# An antibody Fv against a Marinobacterium mobile element protein

One helical tyrosine dominates this site on the mobile element protein from Marinobacterium, with all three heavy-chain CDRs of the starting Fv gathered around it.

Target: MAKYYLDLEPKSDVGNQIHDSQCSQMPAKSALRYIGSYSNPEAARYDVKMYHDQVSYCPDCIKQ

Starting Fv: VH: QVQLVQSGAEVKKPGASVKVSCKASGYTYTDIVISWVRQAPGQGLEWMGWISLKYGYTNYAQKLQGRVTMTTDTSTSTAYMELRSLRSDDTAVYYCARIARRKSRTLYLWGRGTLVTVSS VL: DIQMTQSPSSVSASVGDRVTITCRASQGIRNRLAWYQQKPGKAPKLLIYAASSLQSGVPSRFSGSGSGTDFTLTISSLQPEDFATYYCQQLSFYPTTFGGGTKVEIK

Co-folded model of the target and the binder:
């Protein structure tokens, strides 16, 4: 289980980005929403897509 | 048309574990999300977490992390909730409920509940 | 964690009465609030989702209103089958949390 945050500022071609709690490239806290503790980042994205049409992963902290 | 069928009541001693099952019967979707909620006798409701039956994805209530494990058996459409290191204040009715994803994750279909009693 | 303060904790009412139950959230939760009815020995039943939307099969005497922090469930004309405990639930933040309940009893 790990903690994840959503950047509320969408990027034009990748949408809102998910960060893990240890991300070195975290946006300002005012732009972040804690979204939960999930089994993996795919679970976090699965949940967040209920409210956001396009959701991606931060390339620095959630490597594919 | 979908029913959630829960396993029977359990009596446990402190320090033991319990595993409650929740079978989705009358199944029309593969992508079902089951939330677990407990209710101590005479008290309110406490959310424990959810699990995706199709993918096994989980989100646990942080206060229970380390003691709770949720799993699924996709071949039987069954979700499981295991609570370890039981204490007397874990005595409760444990409900499984289906999340309505298009209705803000509300719990629109509930199992009948499973009483777990923890006593010496 | 978001605290949900529900009031009153109980109410005595007669059939035909208008009953109003309130929930107050410790932070803004937009419209992400549900209302549930629970009878003794039974699982909760969803009544209202998204603060004001009536769940399928729920009688129209039930209505919900509010947004942000202050929410209301109203039963316009209480029926014998409405004597139960009612809970609100916020769904904006994890952990999702419930109010303490309001028991509606026969007078």
């Amino acid at each position: 289980m790990a903690k994840y945050y959503l950047d509320l500022e969408p990027k034009s071609d990748v949408g809102n980005q998910i960060h893990d709690s240890q991300c070195s490239q975290m946006p300002a806290k005012s732009a972040l929403r804690y979204i939960g503790s999930y089994s993996n980042p795919e679970a976090a994205r699965y949940d967040v897509k209920m409210y956001h049409d396009q959701v991606s992963y931060c390339p620095d902290c959630i490597k594919q | 048309q979908v029913q959630l069928v829960q396993s029977g009541a359990e009596v446990k001693k402190p320090g033991a574990s319990v595993k409650v099952s929740c079978k989705a019967s009358g199944y029309t979707y593969t992508d079902i999300v089951i939330s677990w909620v407990r209710q101590a006798p005479g008290q309110g409701l406490e959310w424990m977490g959810w699990i995706s039956l199709k993918y096994g994805y989980t989100n646990y209530a942080q206060k229970l992390q380390g003691r709770v494990t949720m799993t699924t058996d996709t071949s039987t459409s069954t979700a499981y909730m295991e609570l370890r290191s039981l204490r007397s204040d874990d005595t409760a009715v444990y409900y499984c409920a289906r999340i309505a994803r298009r209705k803000s994750r509300t719990l629109y279909l509930w199992g009948r509940g499973t009483l777990v009693t923890v006593s010496s | 964690d978001i605290q949900m303060t529900q009031s009153p904790s109980s109410v005595s009412a007669s059939v035909g009465d208008r009953v109003t139950i309130t929930c107050r959230a410790s932070q803004g939760i937009r419209n992400r609030l549900a209302w549930y009815q629970q009878k003794p020995g039974k699982a909760p039943k969803l009544l209202i989702y998204a603060a004001s939307s009536l769940q399928s099969g729920v009688p129209s005497r039930f209505s919900g209103s509010g947004s942000g922090t202050d929410f209301t469930l109203t039963i316009s004309s209480l029926q014998p089958e409405d004597f139960a405990t009612y809970y609100c639930q916020q769904l904006s933040f994890y952990p999702t949390t419930f109010g303490g309940g309001t028991k509606v009893e026969i007078k």

All structures and changes in binding here are computed, not measured. Binder residues are marked heavy or light, and numbering runs sequentially along each chain, not by an antibody scheme.

## Heavy Arg105Lys

Heavy Arg105, in CDR-H3, forms a salt bridge with target Asp47, lies against Met50 and Tyr51, and hydrogen-bonds to the latter. The prediction for lysine: probably a neutral change. Lysine keeps everything but the hydrogen bond, which therefore looks dispensable. The start remains the running best.

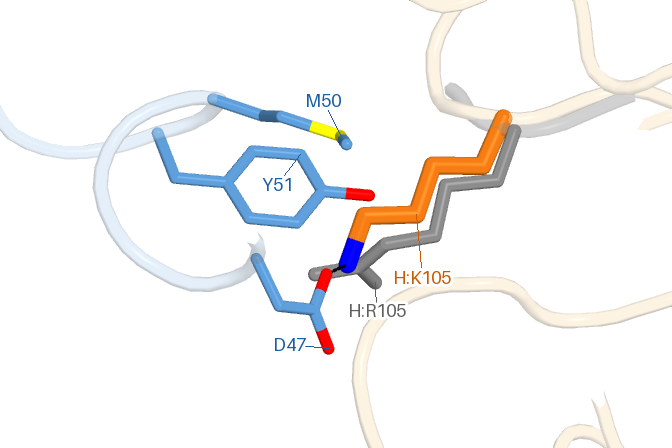
Heavy Arg105Lys beside target Asp47, Met50 and Tyr51, with the old side chain gray, the new orange and the target's residues blue. Here and below, any dashes link polar atoms that lie close in one sampled model; only those that persist from model to model count as bonds in the text.

## Heavy Tyr57Glu and Ser104Gly

Heavy Tyr57, in CDR-H2, covers target Asn40, Glu42, Ala43 and Tyr46, while heavy Ser104 grazes target Tyr51. With both mutations, the predicted association deteriorates sharply. No reliable pose emerges. A carboxylate near target Glu42 may be repelled, but the mutations cannot be separated.

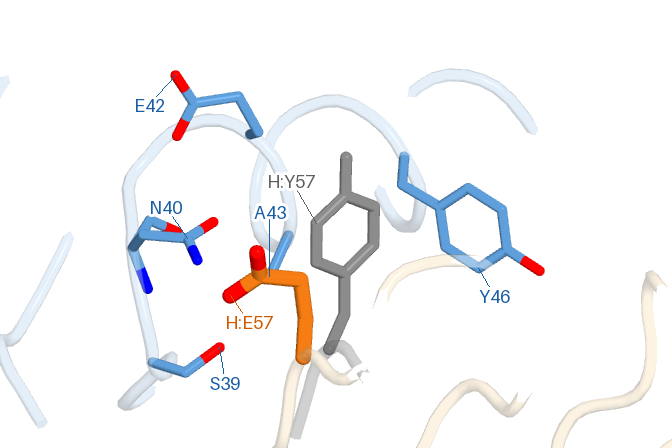
Heavy Tyr57Glu laid onto the earlier pose, with target Ser39, Asn40, Glu42, Ala43 and Tyr46.

## Heavy Val33Lys

Heavy Val33, in CDR-H1, rests against target Tyr46. The computed effect of lysine on binding is detrimental. The pose is uncertain, but a long, charged side chain plausibly fits poorly beside that ring.

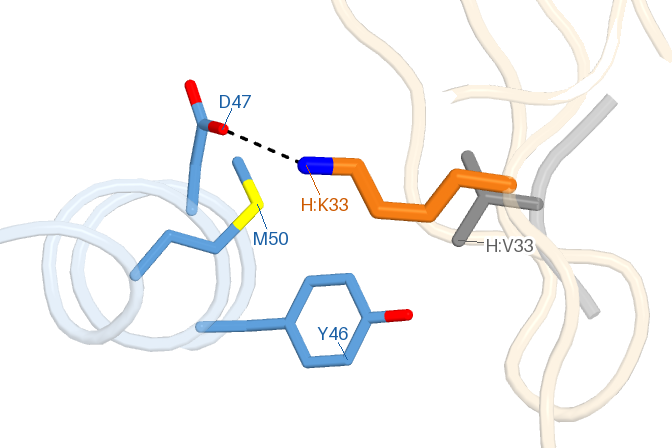
Heavy Val33Lys with target Tyr46, Asp47 and Met50.

## Heavy Ser52Gly and Tyr57Phe

Both CDR-H2 residues touch target Tyr46. The prediction for this pair: probably a much worse binder. The Fv cannot be placed confidently. Glycine may loosen the loop, though the ring's lost hydroxyl could also contribute.

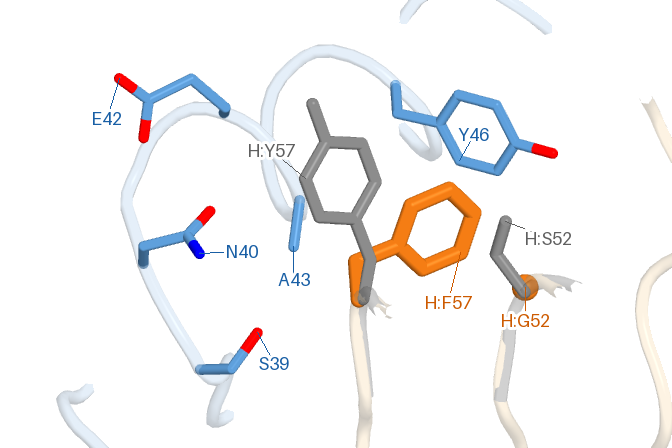
Heavy Tyr57Phe and Ser52Gly laid onto the earlier pose, with target Ser39, Asn40, Glu42, Ala43 and Tyr46.

## Heavy Asp31Gly and Tyr57Asn

Heavy Asp31, in CDR-H1, hydrogen-bonds to target Tyr46, which heavy Tyr57 also contacts. With these mutations, the modelled association seems to weaken greatly. There is no dependable pose, but disturbing two neighbours of that tyrosine together is a likely cause.

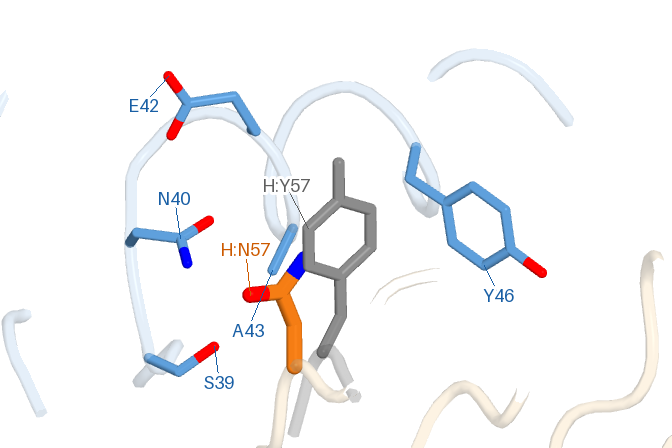
Heavy Tyr57Asn laid onto the earlier pose, with target Ser39, Asn40, Glu42, Ala43 and Tyr46.

## Heavy Arg105Ala

This mutant truncates the arginine that reaches target Asp47, Met50 and Tyr51. The predicted effect on binding is neutral, so arginine stays. Alanine touches only target Tyr51, and the pose shifts. Heavy Val33 and Trp50 pick up target Met50, and heavy Ser52 hydrogen-bonds to target Tyr46, perhaps offsetting the loss of the salt bridge and of heavy Thr58's bonds to target Ser39.

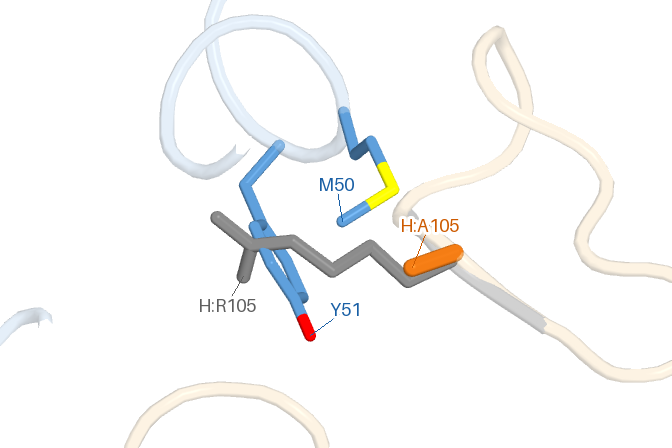
Heavy Arg105Ala with target Met50 and Tyr51, the old binder laid onto the new pose.

## Heavy Tyr55Leu and light Arg32Ser

Heavy Tyr55, in CDR-H2, leans on target Tyr46. Light Arg32, in CDR-L1, touches target Tyr51 and sits near the like-charged Arg33. The forecast for the pair: probably a worse binder. The pose is unresolved, but lost packing may outweigh any relief of repulsion.

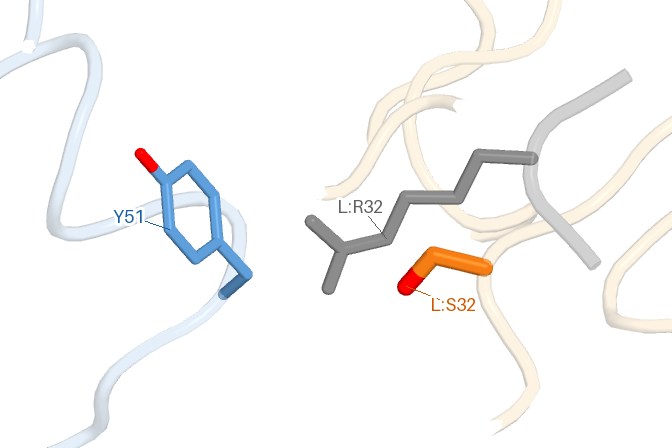
Light Arg32Ser with target Tyr51.

## Heavy Thr58Pro

Heavy Thr58, in CDR-H2, hydrogen-bonds through its backbone to target Ser39. With proline, the predicted association deteriorates badly. No trustworthy pose results. Proline lacks an amide hydrogen and restricts the backbone, either of which could spoil this pairing.

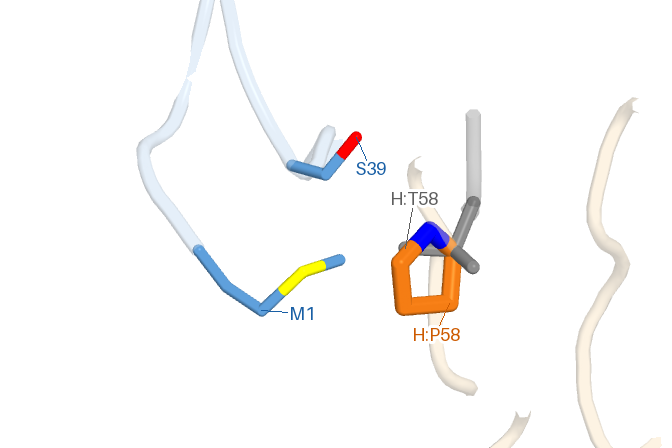
Heavy Thr58Pro laid onto the earlier pose, with target Met1 and Ser39.

## Heavy Trp50Ile and light Arg32Val

Heavy Trp50, in CDR-H2, spans target Tyr38, Tyr46 and Asp47, while light Arg32 meets target Tyr51. The computed effect of the pair is strongly detrimental. The model settles on no convincing pose. Losing the broad indole probably leaves a gap, though the light mutation may share the blame.

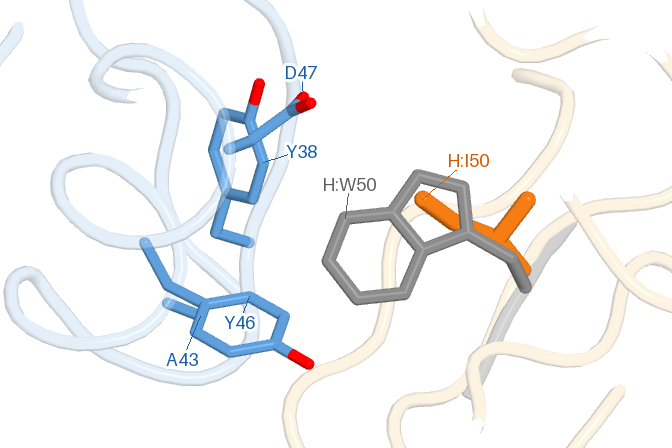
Heavy Trp50Ile laid onto the earlier pose, with target Tyr38, Ala43, Tyr46 and Asp47.

## Heavy Tyr57Ile

Here the tyrosine over target Asn40, Glu42, Ala43 and Tyr46 changes alone. The prediction for isoleucine: probably a better binder, and the new running best. It keeps the three helix contacts as the pose shifts. Heavy Thr58's backbone trades target Ser39 for Asn40, and heavy Trp50 trades target Asp47 for Ala43. A compact hydrophobe may seat the loop better against the helix.

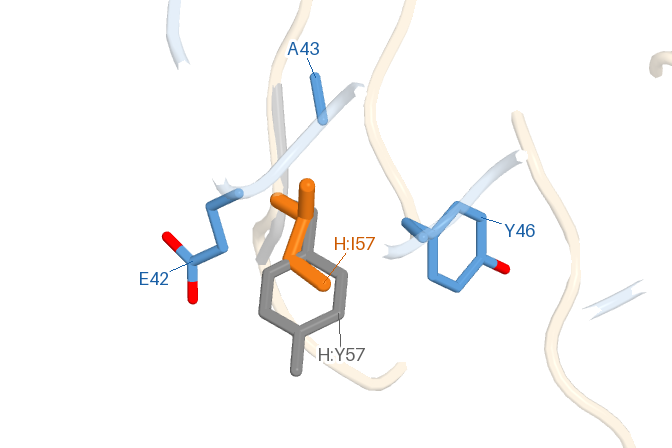
Heavy Tyr57Ile with target Glu42, Ala43 and Tyr46, the old binder laid onto the new pose.

## Light Phe93Val

Light Phe93, in CDR-L3, lies on target Tyr34. With valine, the predicted association improves greatly, and the mutation joins the running best. Valine touches both Tyr34 and Ile35, suggesting that a smaller side chain fits this target strand more closely. Elsewhere, heavy Ser52 and Gln65 gain hydrogen bonds to target Tyr46 and Ser39 respectively, while heavy Arg101 loses some contact with target Tyr46.

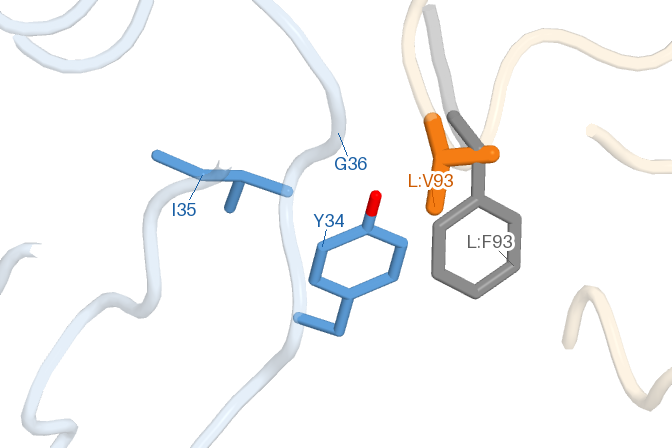
Light Phe93Val with target Tyr34, Ile35 and Gly36, the old binder laid onto the new pose.

## Heavy Thr58Ile and Arg105Asn

Heavy Thr58's backbone now bonds to target Asn40, and heavy Arg105 pairs with target Asp47 and touches Tyr51. The modelled effect on binding is favorable, and both mutations are carried forward. Isoleucine keeps the backbone bond, and asparagine hydrogen-bonds to target Asp47. Heavy Arg101 regains its contacts with target Tyr46 and bonds to Tyr51, while heavy Val33 and Ser52 leave target Tyr46. CDR-H3 may sit better, but neither mutation can be credited alone.

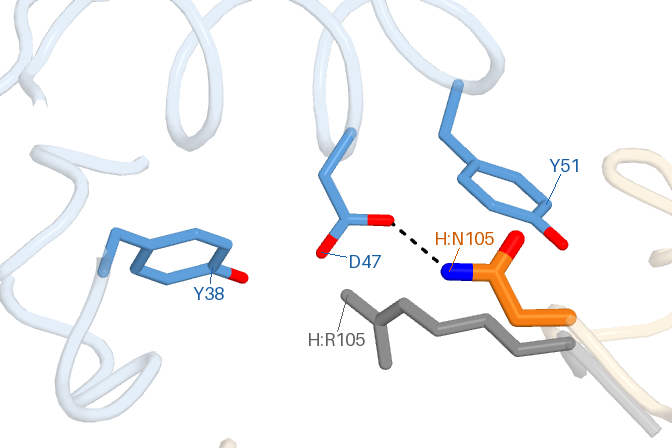
Heavy Arg105Asn with target Tyr38, Asp47 and Tyr51.

## Heavy Asn59Gln

Heavy Asn59, in CDR-H2, nestles against target Tyr38 and Ala43 and hydrogen-bonds to Ser39's backbone and side chain. The prediction for glutamine: probably a far worse binder. It keeps target Tyr38 and bonds to the backbone of Ser37 and Ser39, but loses Ala43 and the Ser39 hydroxyl. The extra methylene apparently carries the amide out of register.

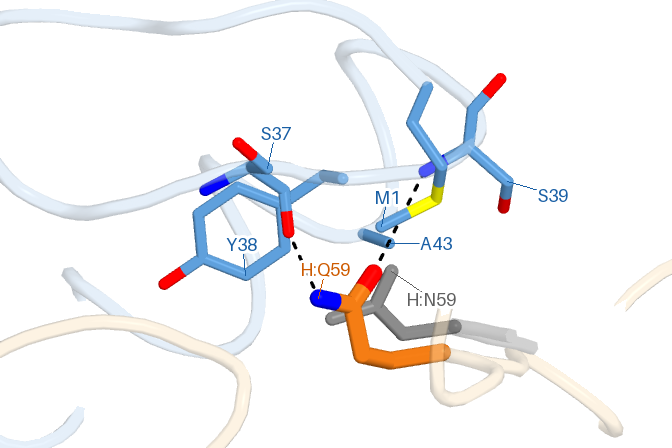
Heavy Asn59Gln with target Met1, Ser37, Tyr38, Ser39 and Ala43.

## Light Ser92Trp

Light Ser92, in CDR-L3, only brushes target Tyr34 and Ile35. With tryptophan, the computed association seems to deteriorate. The new residue lies against target Arg33 and bonds to it through its own backbone, while light Arg32 replaces light Arg30 near that positive charge. These contacts do not readily explain the loss.

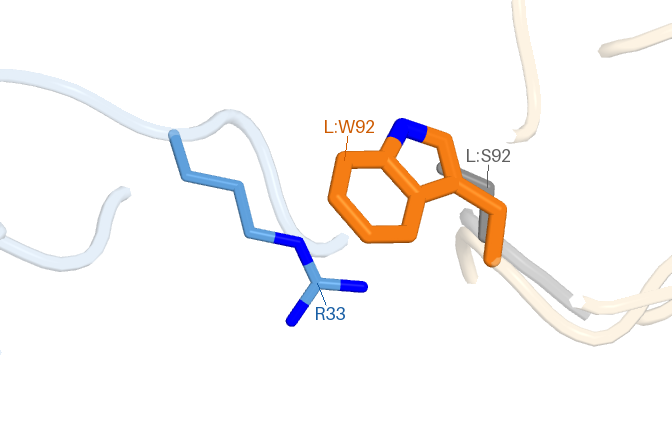
Light Ser92Trp with target Arg33.

## Heavy Asn59Gly

This mutant removes the side chain that meets target Tyr38, Ser39 and Ala43. The predicted effect is severely detrimental. No credible pose remains, presumably because packing and hydrogen bonds vanish together.

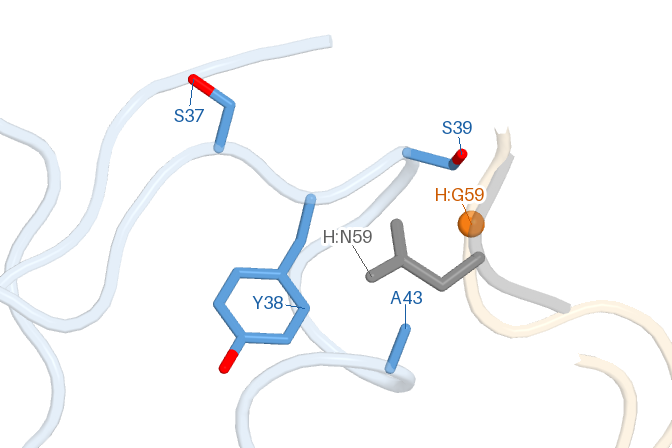
Heavy Asn59Gly laid onto the earlier pose, with target Ser37, Tyr38, Ser39 and Ala43.

## Light Val93Pro

In the running best, light Val93 touches only target Tyr34. The expectation for proline: probably a neutral change, so valine stays. Proline contacts target Tyr34 and Ile35, and seems to serve equally well as a small nonpolar residue.

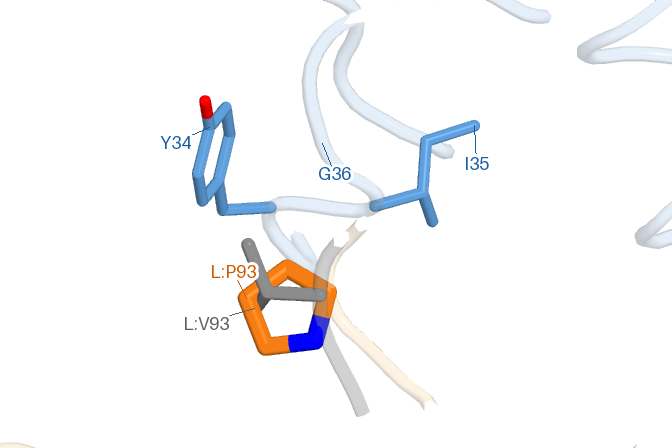
Light Val93Pro with target Tyr34, Ile35 and Gly36.

## The best design and what this target wants

The overall best carries heavy Tyr57Ile, Thr58Ile and Arg105Asn with light Phe93Val. It is predicted to bind far better than the start, through a confidently modelled interface.

Final Fv: VH: QVQLVQSGAEVKKPGASVKVSCKASGYTYTDIVISWVRQAPGQGLEWMGWISLKYGIINYAQKLQGRVTMTTDTSTSTAYMELRSLRSDDTAVYYCARIARRKSNTLYLWGRGTLVTVSS VL: DIQMTQSPSSVSASVGDRVTITCRASQGIRNRLAWYQQKPGKAPKLLIYAASSLQSGVPSRFSGSGSGTDFTLTISSLQPEDFATYYCQQLSVYPTTFGGGTKVEIK

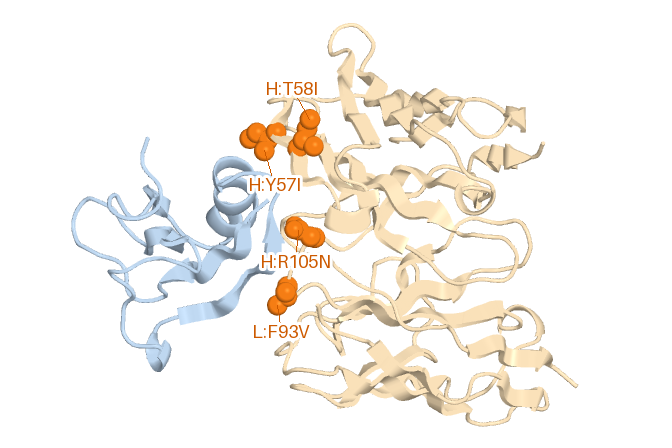
The final complex, target pale blue and binder pale orange, with side chains that differ from the start as orange spheres.

The predictions favor surrounding target Tyr46, with heavy Trp50 and Tyr55 supplying aromatic packing, heavy Ile57 a compact hydrophobe, and heavy Asp31 and Arg101 hydrogen bonds. Along the target's Ser39–Asn40 loop, they favor asparagine at heavy 59 and a backbone free to hydrogen-bond at heavy 58. The target's strand suits a small nonpolar residue at light 93, next to light Tyr94, whose backbone pairs with target Ile35 and Ser37. Heavy 105 is permissive, and its salt bridge to target Asp47 appears unnecessary.

The predictions disfavor lysine at heavy 33, proline at heavy 58, glutamine or glycine at heavy 59, and tryptophan at light 92. They also argue against trimming heavy Asp31, Trp50, Ser52 or Tyr55, or putting glutamate or asparagine at heavy 57, though that evidence comes only from double mutants.